Side chain swaps in a minibinder for an ATP-binding cassette domain

The target was an ATP-binding cassette domain-containing protein from Bacillota.

Target sequence: MDFPENIGFIIENPGFLPHYSGFKNLKYLASIRGTITDDDIRRCIRTVGLDQDDKKSVKNYSLGMKQRLGLAQAMMENPDILILDEPMNALDSIGVSDIREILLDLKGQGKLVILASHIHEDIEILCDEVMKIEAGKVSRM

Starting minibinder, 90 residues: SEERRRRYREVAERYRRVRRAFEAAGRRGSRELLAEMVEVFLEALALLDPRFYDMEYGYVVAPEAYARFIAILEEAVEWLLEEAERRMRQ

Co-folded model of the target and the binder:
Amino acid sequence: MDFPENIGFIIENPGFLPHYSGFKNLKYLASIRGTITDDDIRRCIRTVGLDQDDKKSVKNYSLGMKQRLGLAQAMMENPDILILDEPMNALDSIGVSDIREILLDLKGQGKLVILASHIHEDIEILCDEVMKIEAGKVSRM
Amino acid sequence: SEERRRRYREVAERYRRVRRAFEAAGRRGSRELLAEMVEVFLEALALLDPRFYDMEYGYVVAPEAYARFIAILEEAVEWLLEEAERRMRQ
Repeated sequence: MDFPENIGFIIENPGFLPHYSGFKNLKYLASIRGTITDDDIRRCIRTVGLDQDDKKSVKNYSLGMKQRLGLAQAMMENPDILILDEPMNALDSIGVSDIREILLDLKGQGKLVILASHIHEDIEILCDEVMKIEAGKVSRM
Repeated sequence: SEERRRRYREVAERYRRVRRAFEAAGRRGSRELLAEMVEVFLEALALLDPRFYDMEYGYVVAPEAYARFIAILEEAVEWLLEEAERRMRQ
């Protein structure tokens, strides 16, 4: 009864355990399937621009840091399809640029990356196809 | 609710059309077939998760992977539609 394992999600408001570090949060989630190593997790944290060795509790993360941790969570088990809800939200121009590079690298790895955003420019610059959902119905733009 | 049942039927009908087109193409991929299956997938997600109900989105994908992703999304849509139907019965 399981949703396909090769699809990763990021939700606009991920529910991380506030008293755990970023690494510990991701290790907890990764233990459910047990398919990746601690080094894999650390590498993913580094890839999204966070300090892999940071012991700080997530409750003390900025919104931008939480967003980056959510992207790491979506990527860490190497899904074929990533569905990212507002992945650049709350990031400054440098953070937006970092995320754009990650998404283009995922495309280069042969992945399907679906982006949801209320900011049209983010979608239009990055995406091969642009679509709109209105009242649950999709149309192409 | 009645609206949710109507939306379910519309998404299921759209899925069946795209699935038939994929089969008719010998399960080969194309840019158009992938776009249609992504559209159905997102409509199916919106049946279960209202956060996808009103927004703009897009996607990036390497062209050589079209058929593979159409097939993966086919499996996902079937799961989503089955789950939506289960919820309507409860």

All the structures and binding outcomes described here were computed, and none was measured in an experiment.

Each trial altered the template, meaning the best design so far, which at first was the starting sequence. The first swap was E10R in the binder's first helix, where the glutamate formed a salt bridge with target K137. It was expected to make no real difference, and the template stayed as it was. The arginine lay against K137, putting two positive charges close together. Since attraction could turn into repulsion without a clear cost, the salt bridge probably contributed little.

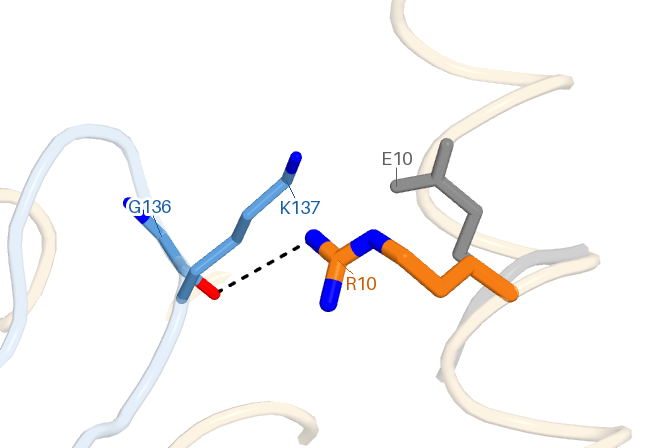
E10R beside target G136 and K137, with the old side chain in gray, the new one in orange and the target's residues in blue. The close-ups each come from a single predicted structure, whose polar contacts are dashed; the text goes by what most predictions agree on, which may be fewer bonds.

Trial 2 made R51Y in the loop before the binder's strand, where the arginine touched target I11. Predicted binding held level, so the swap was not kept. The tyrosine met target E12 and D85 and hydrogen bonded to the latter, while binder E10 lost its salt bridge. The gains and losses may have cancelled.

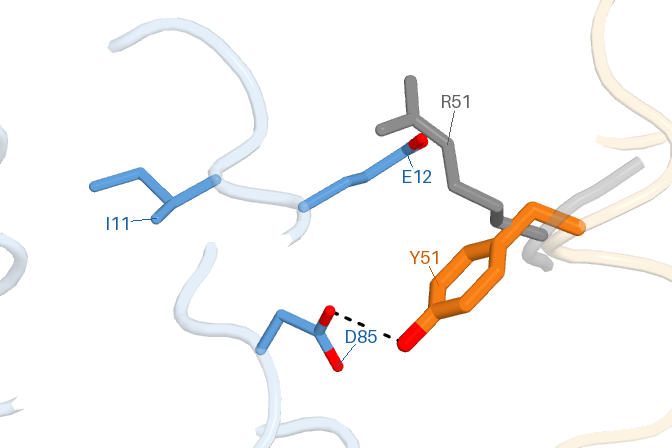
R51Y with target I11, E12 and D85.

Trial 3 paired A65L, in the loop after the strand, with F69W in the third helix. The alanine only grazed target G110, whereas the phenylalanine sat among target D80, I81, G110, K111 and L112. Together the swaps were expected to hurt, and both were dropped. The leucine reached G110, but the tryptophan lost D80 and G110, and binder V61 shifted from target L112 toward D128. The added bulk may have crowded this corner, though neither swap was tested alone.

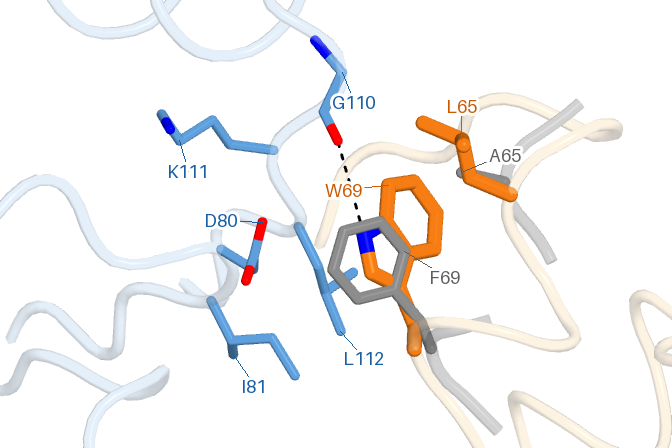
A65L and F69W with target D80, I81, G110, K111 and L112.

In trial 4, Y59L replaced a strand tyrosine that lay across target L112, I114, E129 and M131 and made backbone hydrogen bonds with D128 and E129. The swap was expected neither to help nor to hurt, and was set aside. Leucine kept the backbone bonds and every neighbor but L112, while binder E32 lost its salt bridge to target R140. A smaller hydrophobic side chain apparently covered this surface well enough.

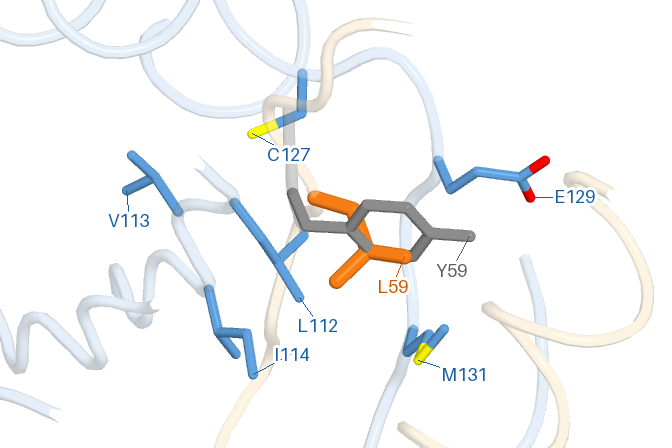
Y59L with target L112, I114, E129 and M131.

Trial 5 tried P63S in the loop after the strand, where the proline had no consistent contact with the target. This was expected to help, and the variant became the template. The serine settled against target G110. Binder A62 also reached target K107 and binder E75 reached target P4, although binder V60 lost its packing with target V113. Proline restricts the backbone, so replacing it may have let the loop and the following helix sit more comfortably.

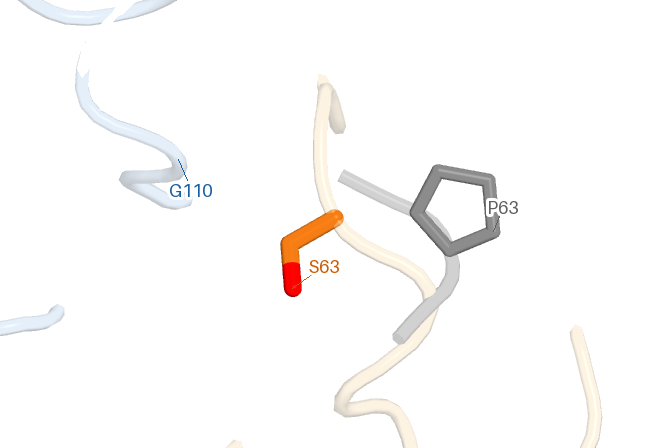
P63S near target G110, with the old binder overlaid on the new pose.

Trial 6 put E43L in the second helix. The glutamate had rested on target K137 and V138 and hydrogen bonded to the V138 backbone. No clear change in binding was expected, so E43 stayed. Leucine gave up the hydrogen bond and touched target I133, G136 and V138, perhaps trading a polar interaction for nonpolar contact of similar worth.

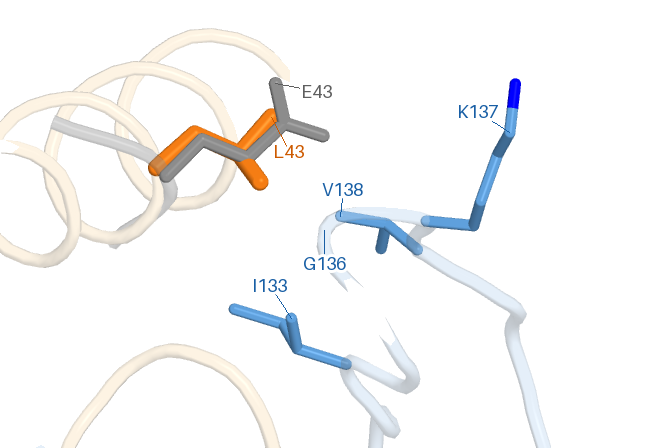
E43L with target I133, G136, K137 and V138.

The swap in trial 7 was I72L, at a third-helix position nestled among target N6, I7, D80 and I81. It was expected to hurt and was discarded. The leucine no longer reached I7, though elsewhere binder R51 gained contact with target I11. Isoleucine and leucine are the same size but branch at different carbons, which suggests that shape mattered here as well as hydrophobicity.

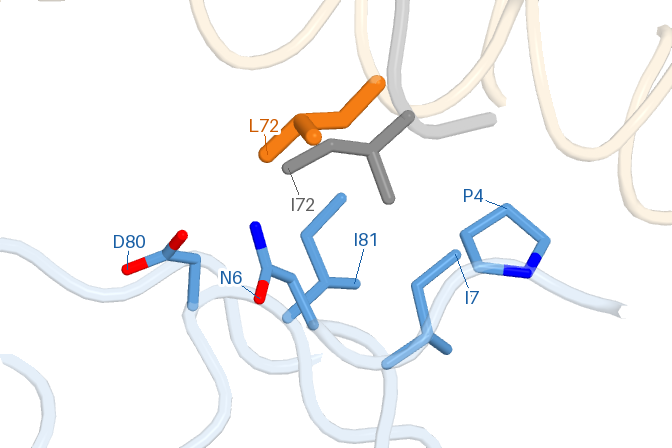
I72L with target P4, N6, I7, D80 and I81.

Trial 8 made F69Y, changing the ring that touched target D80, I81, K111 and L112 in this template. The predicted effect was neutral, and phenylalanine remained. Tyrosine lost D80 but hydrogen bonded to the backbone of target G110. The site seemed to have room for an added hydroxyl without much rewarding it.

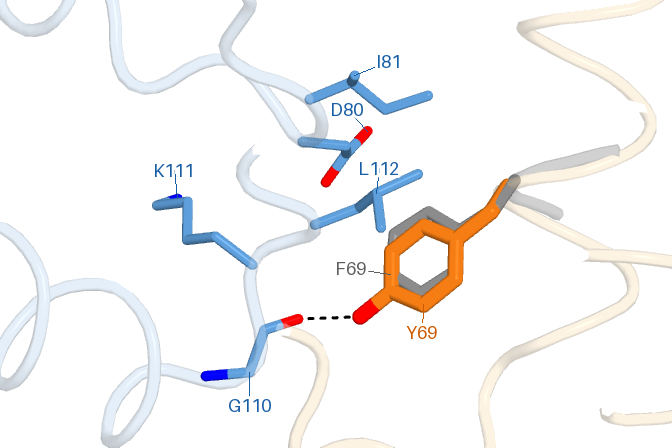
F69Y with target D80, I81, G110, K111 and L112.

Trial 9 tested V61L just past the strand, where the valine's backbone hydrogen bonded to target D128. Binding was expected to stay about the same, leaving the template unchanged. Leucine kept that bond and added contact with target L112, so a little more hydrophobic reach appeared to be worth little here.

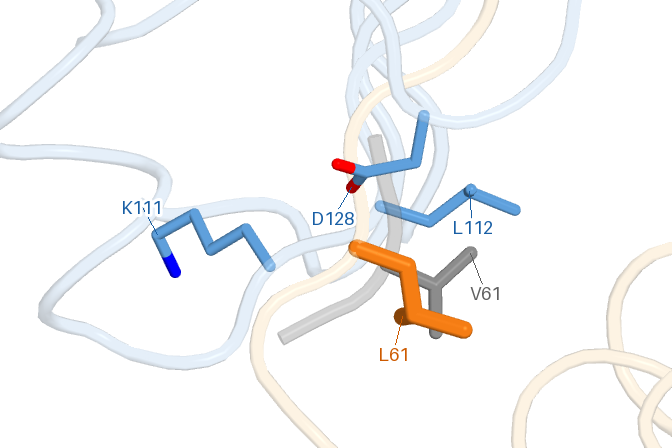
V61L with target K111, L112 and D128.

In trial 10, A35F enlarged a second-helix alanine that only brushed target M131 and R140. Neither help nor harm was expected, and the swap was left behind. The ring leaned on R140, probably too near the edge of the interface to bury much nonpolar surface.

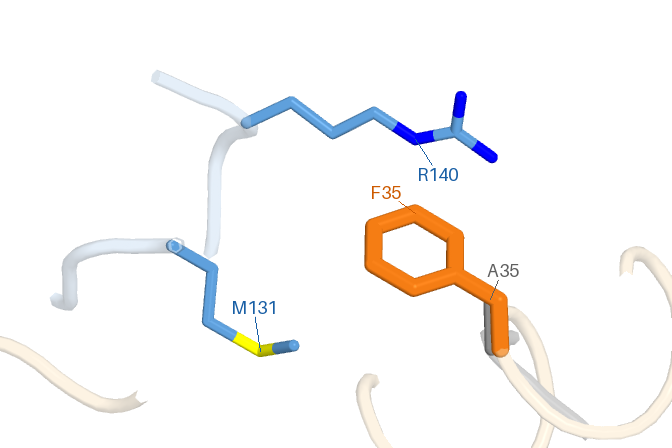
A35F with target M131 and R140.

Trial 11 made Y57V in the middle of the strand. The tyrosine had contacted target A116 and I133 while its backbone paired with M131. The swap was expected to help, and it joined P63S in the template. Valine preserved all those interactions. Elsewhere, binder M55 gained contact with target I133 and binder R14 hydrogen bonded to the backbone of target V138, while binder E56 lost touch with target I123. Valine branches close to the backbone and favors strands, so it may have supported the pairing while leaving its neighbors more room.

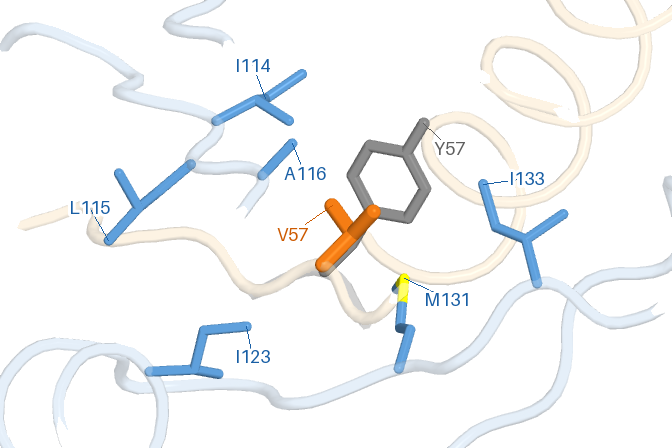
Y57V with target I114, A116, M131 and I133.

Trial 12 combined D54K at the start of the strand with L80Y in the third helix. The aspartate had hydrogen bonded to the backbone of target A135, and the leucine had touched target F3. The pair was expected to leave binding much as it was, and neither was kept. Lysine lost the bond and only skimmed target I133, while tyrosine stayed on F3. Binder F52 gained contact with target D85, and binder E10 lost its salt bridge. Neither original side chain looked essential, although opposing effects could have been hidden.

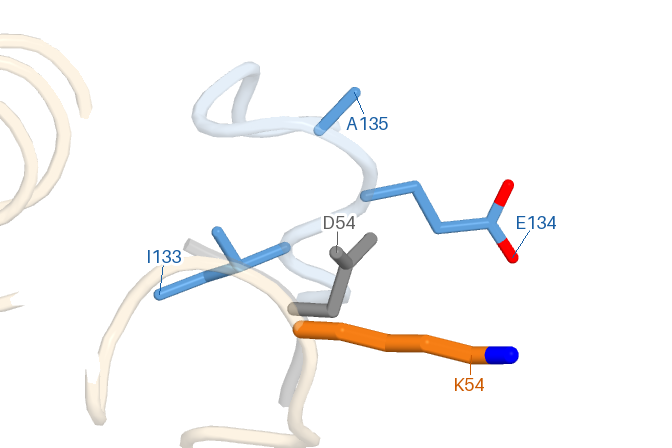
D54K with target I133, E134 and A135.

Trial 13 changed the loops on either side of the strand with D49F and V61T. The aspartate had no lasting target contact, while the valine now touched target L112 and kept its backbone bond to D128. These swaps were expected to help, and both entered the template. The phenylalanine covered target I11, and nearby binder F52 gained contact with target I11 and D85, as did binder R51 with D85. The threonine stayed on L112 and exchanged the D128 bond for one to the backbone of target K111. Contacts from binder A35 to target R140 and from binder M55 to the target I133 side chain fell away. Burying I11 and adding a polar anchor at K111 are both plausible reasons, and the trial could not separate them.

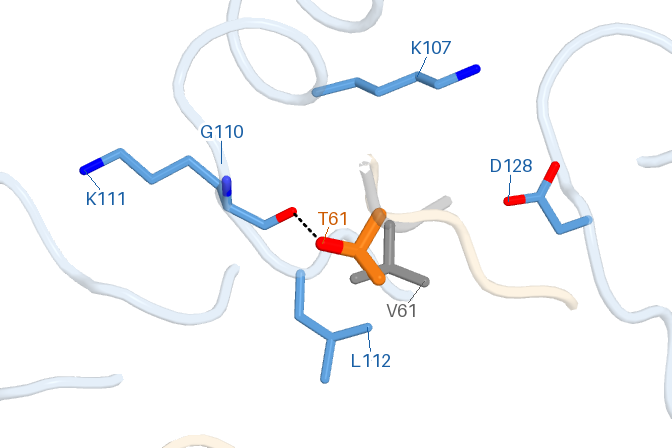
V61T with target K111, L112 and D128.

In trial 14, Y53A removed a loop ring that lay over target A135 and G136, the same residues its backbone bonded to. The expected effect was negligible, and the template kept its tyrosine. Alanine lost the ring's contacts but preserved the backbone bonds, while binder F52 parted from target I133. The main chain seemed to do the useful work at this position.

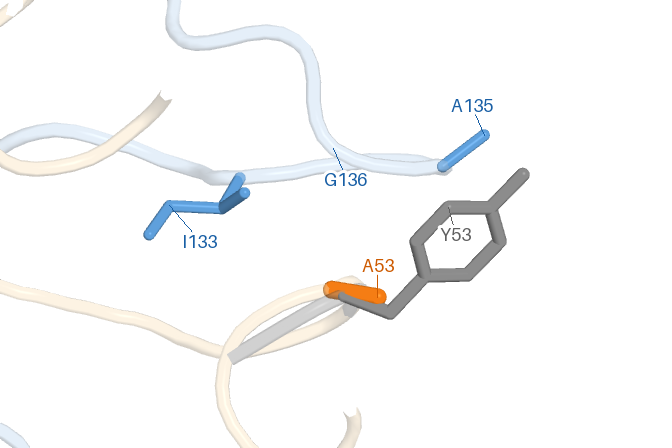
Y53A with target I133, A135 and G136.

Trial 15 made R51K, at an arginine that by now touched target E12 and formed a salt bridge with D85. It was expected neither to help nor to hurt, and was not carried forward. Lysine held the salt bridge and let go of E12. Tyrosine had also been tolerated on an earlier template, so this position appeared permissive.

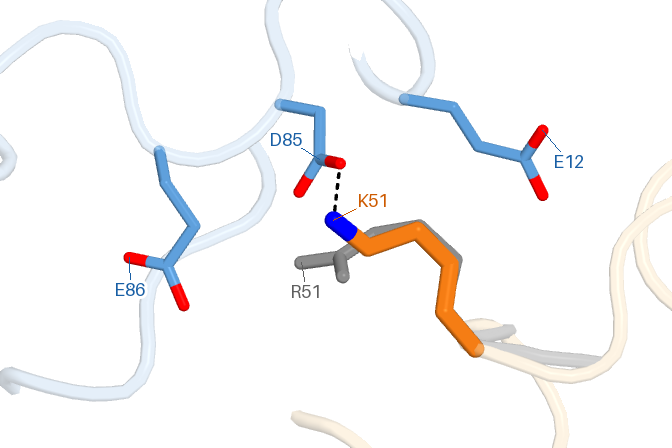
R51K with target E12, D85 and E86.

Trial 16 joined L45F in the second helix with Y59Q in the strand. The leucine had touched target I11, and the tyrosine had spanned target L112, I114, E129 and M131. The combination was expected to hurt, so the template stood. Phenylalanine remained on I11, while glutamine kept the backbone bonds but lost I114. Binder F52, E56 and V60 also shed contacts, though A35 and T61 regained earlier ones. Because the neutral Y59L had retained I114, a polar side chain over this hydrophobic patch is a reasonable suspect, but the bulkier residue at binder position 45 could also have been responsible.

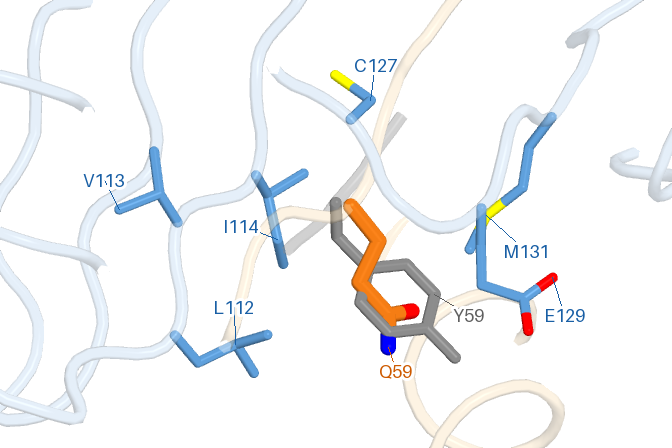
Y59Q with target L112, I114, E129 and M131.

Trial 17 tried Y53D, again replacing the ring over target A135 and G136. Predicted binding was essentially unmoved, and the swap was not adopted. As with alanine, the backbone bonds survived and binder F52 lost contact with target I133. That even a charged residue was tolerated supported the idea that this side chain mattered little.

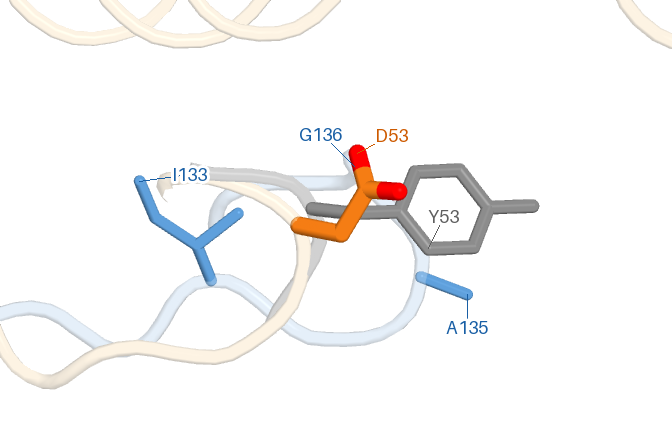
Y53D with target I133, A135 and G136.

The best design overall was the template from trial 13, carrying D49F, Y57V, V61T and P63S. Its predicted binding was far better than that of the start, and its interface was modelled with confidence.

Final sequence: SEERRRRYREVAERYRRVRRAFEAAGRRGSRELLAEMVEVFLEALALLFPRFYDMEVGYVTASEAYARFIAILEEAVEWLLEEAERRMRQ

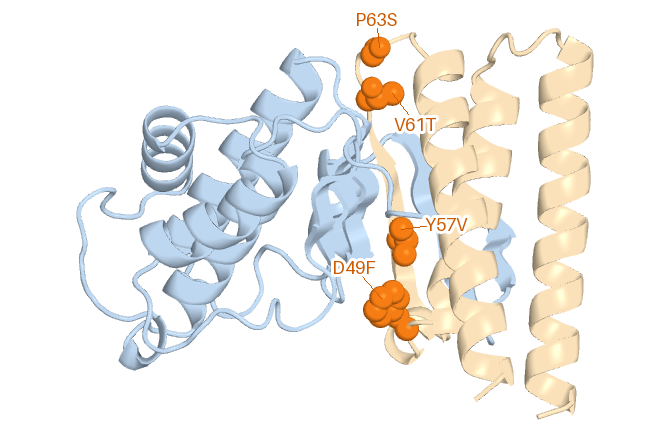
The whole final complex, with the target in pale blue, the binder in pale orange and the side chains that differ from the start as orange spheres.

The predictions favored a binder built around a strand, with binder residues 53 to 60 making backbone hydrogen bonds to target V113, L115 and S117 on one side and to the stretch from D128 to G136 on the other. Along it, compact valine was preferred to tyrosine at binder position 57, and position 59 accepted tyrosine or leucine over target I114 and M131. In the binder's flanking loops, they favored serine over proline at 63, along with the pairing of phenylalanine at 49, on target I11, and threonine at 61, bonded to the backbone of target K111.

The helices supplied hydrophobic cover around the strand. Near target I81, the predictions favored isoleucine at binder position 72 and either phenylalanine or tyrosine at 69. Binder V38, F41, L73 and W79 also lay on nonpolar target residues, but were never varied. Swaps at binder positions 10, 35, 43, 51 and 53 offered little predicted gain, whether they altered charge or size. The changes to avoid were leucine at 72, added bulk at 65 and 69 together, and glutamine at 59 combined with phenylalanine at 45.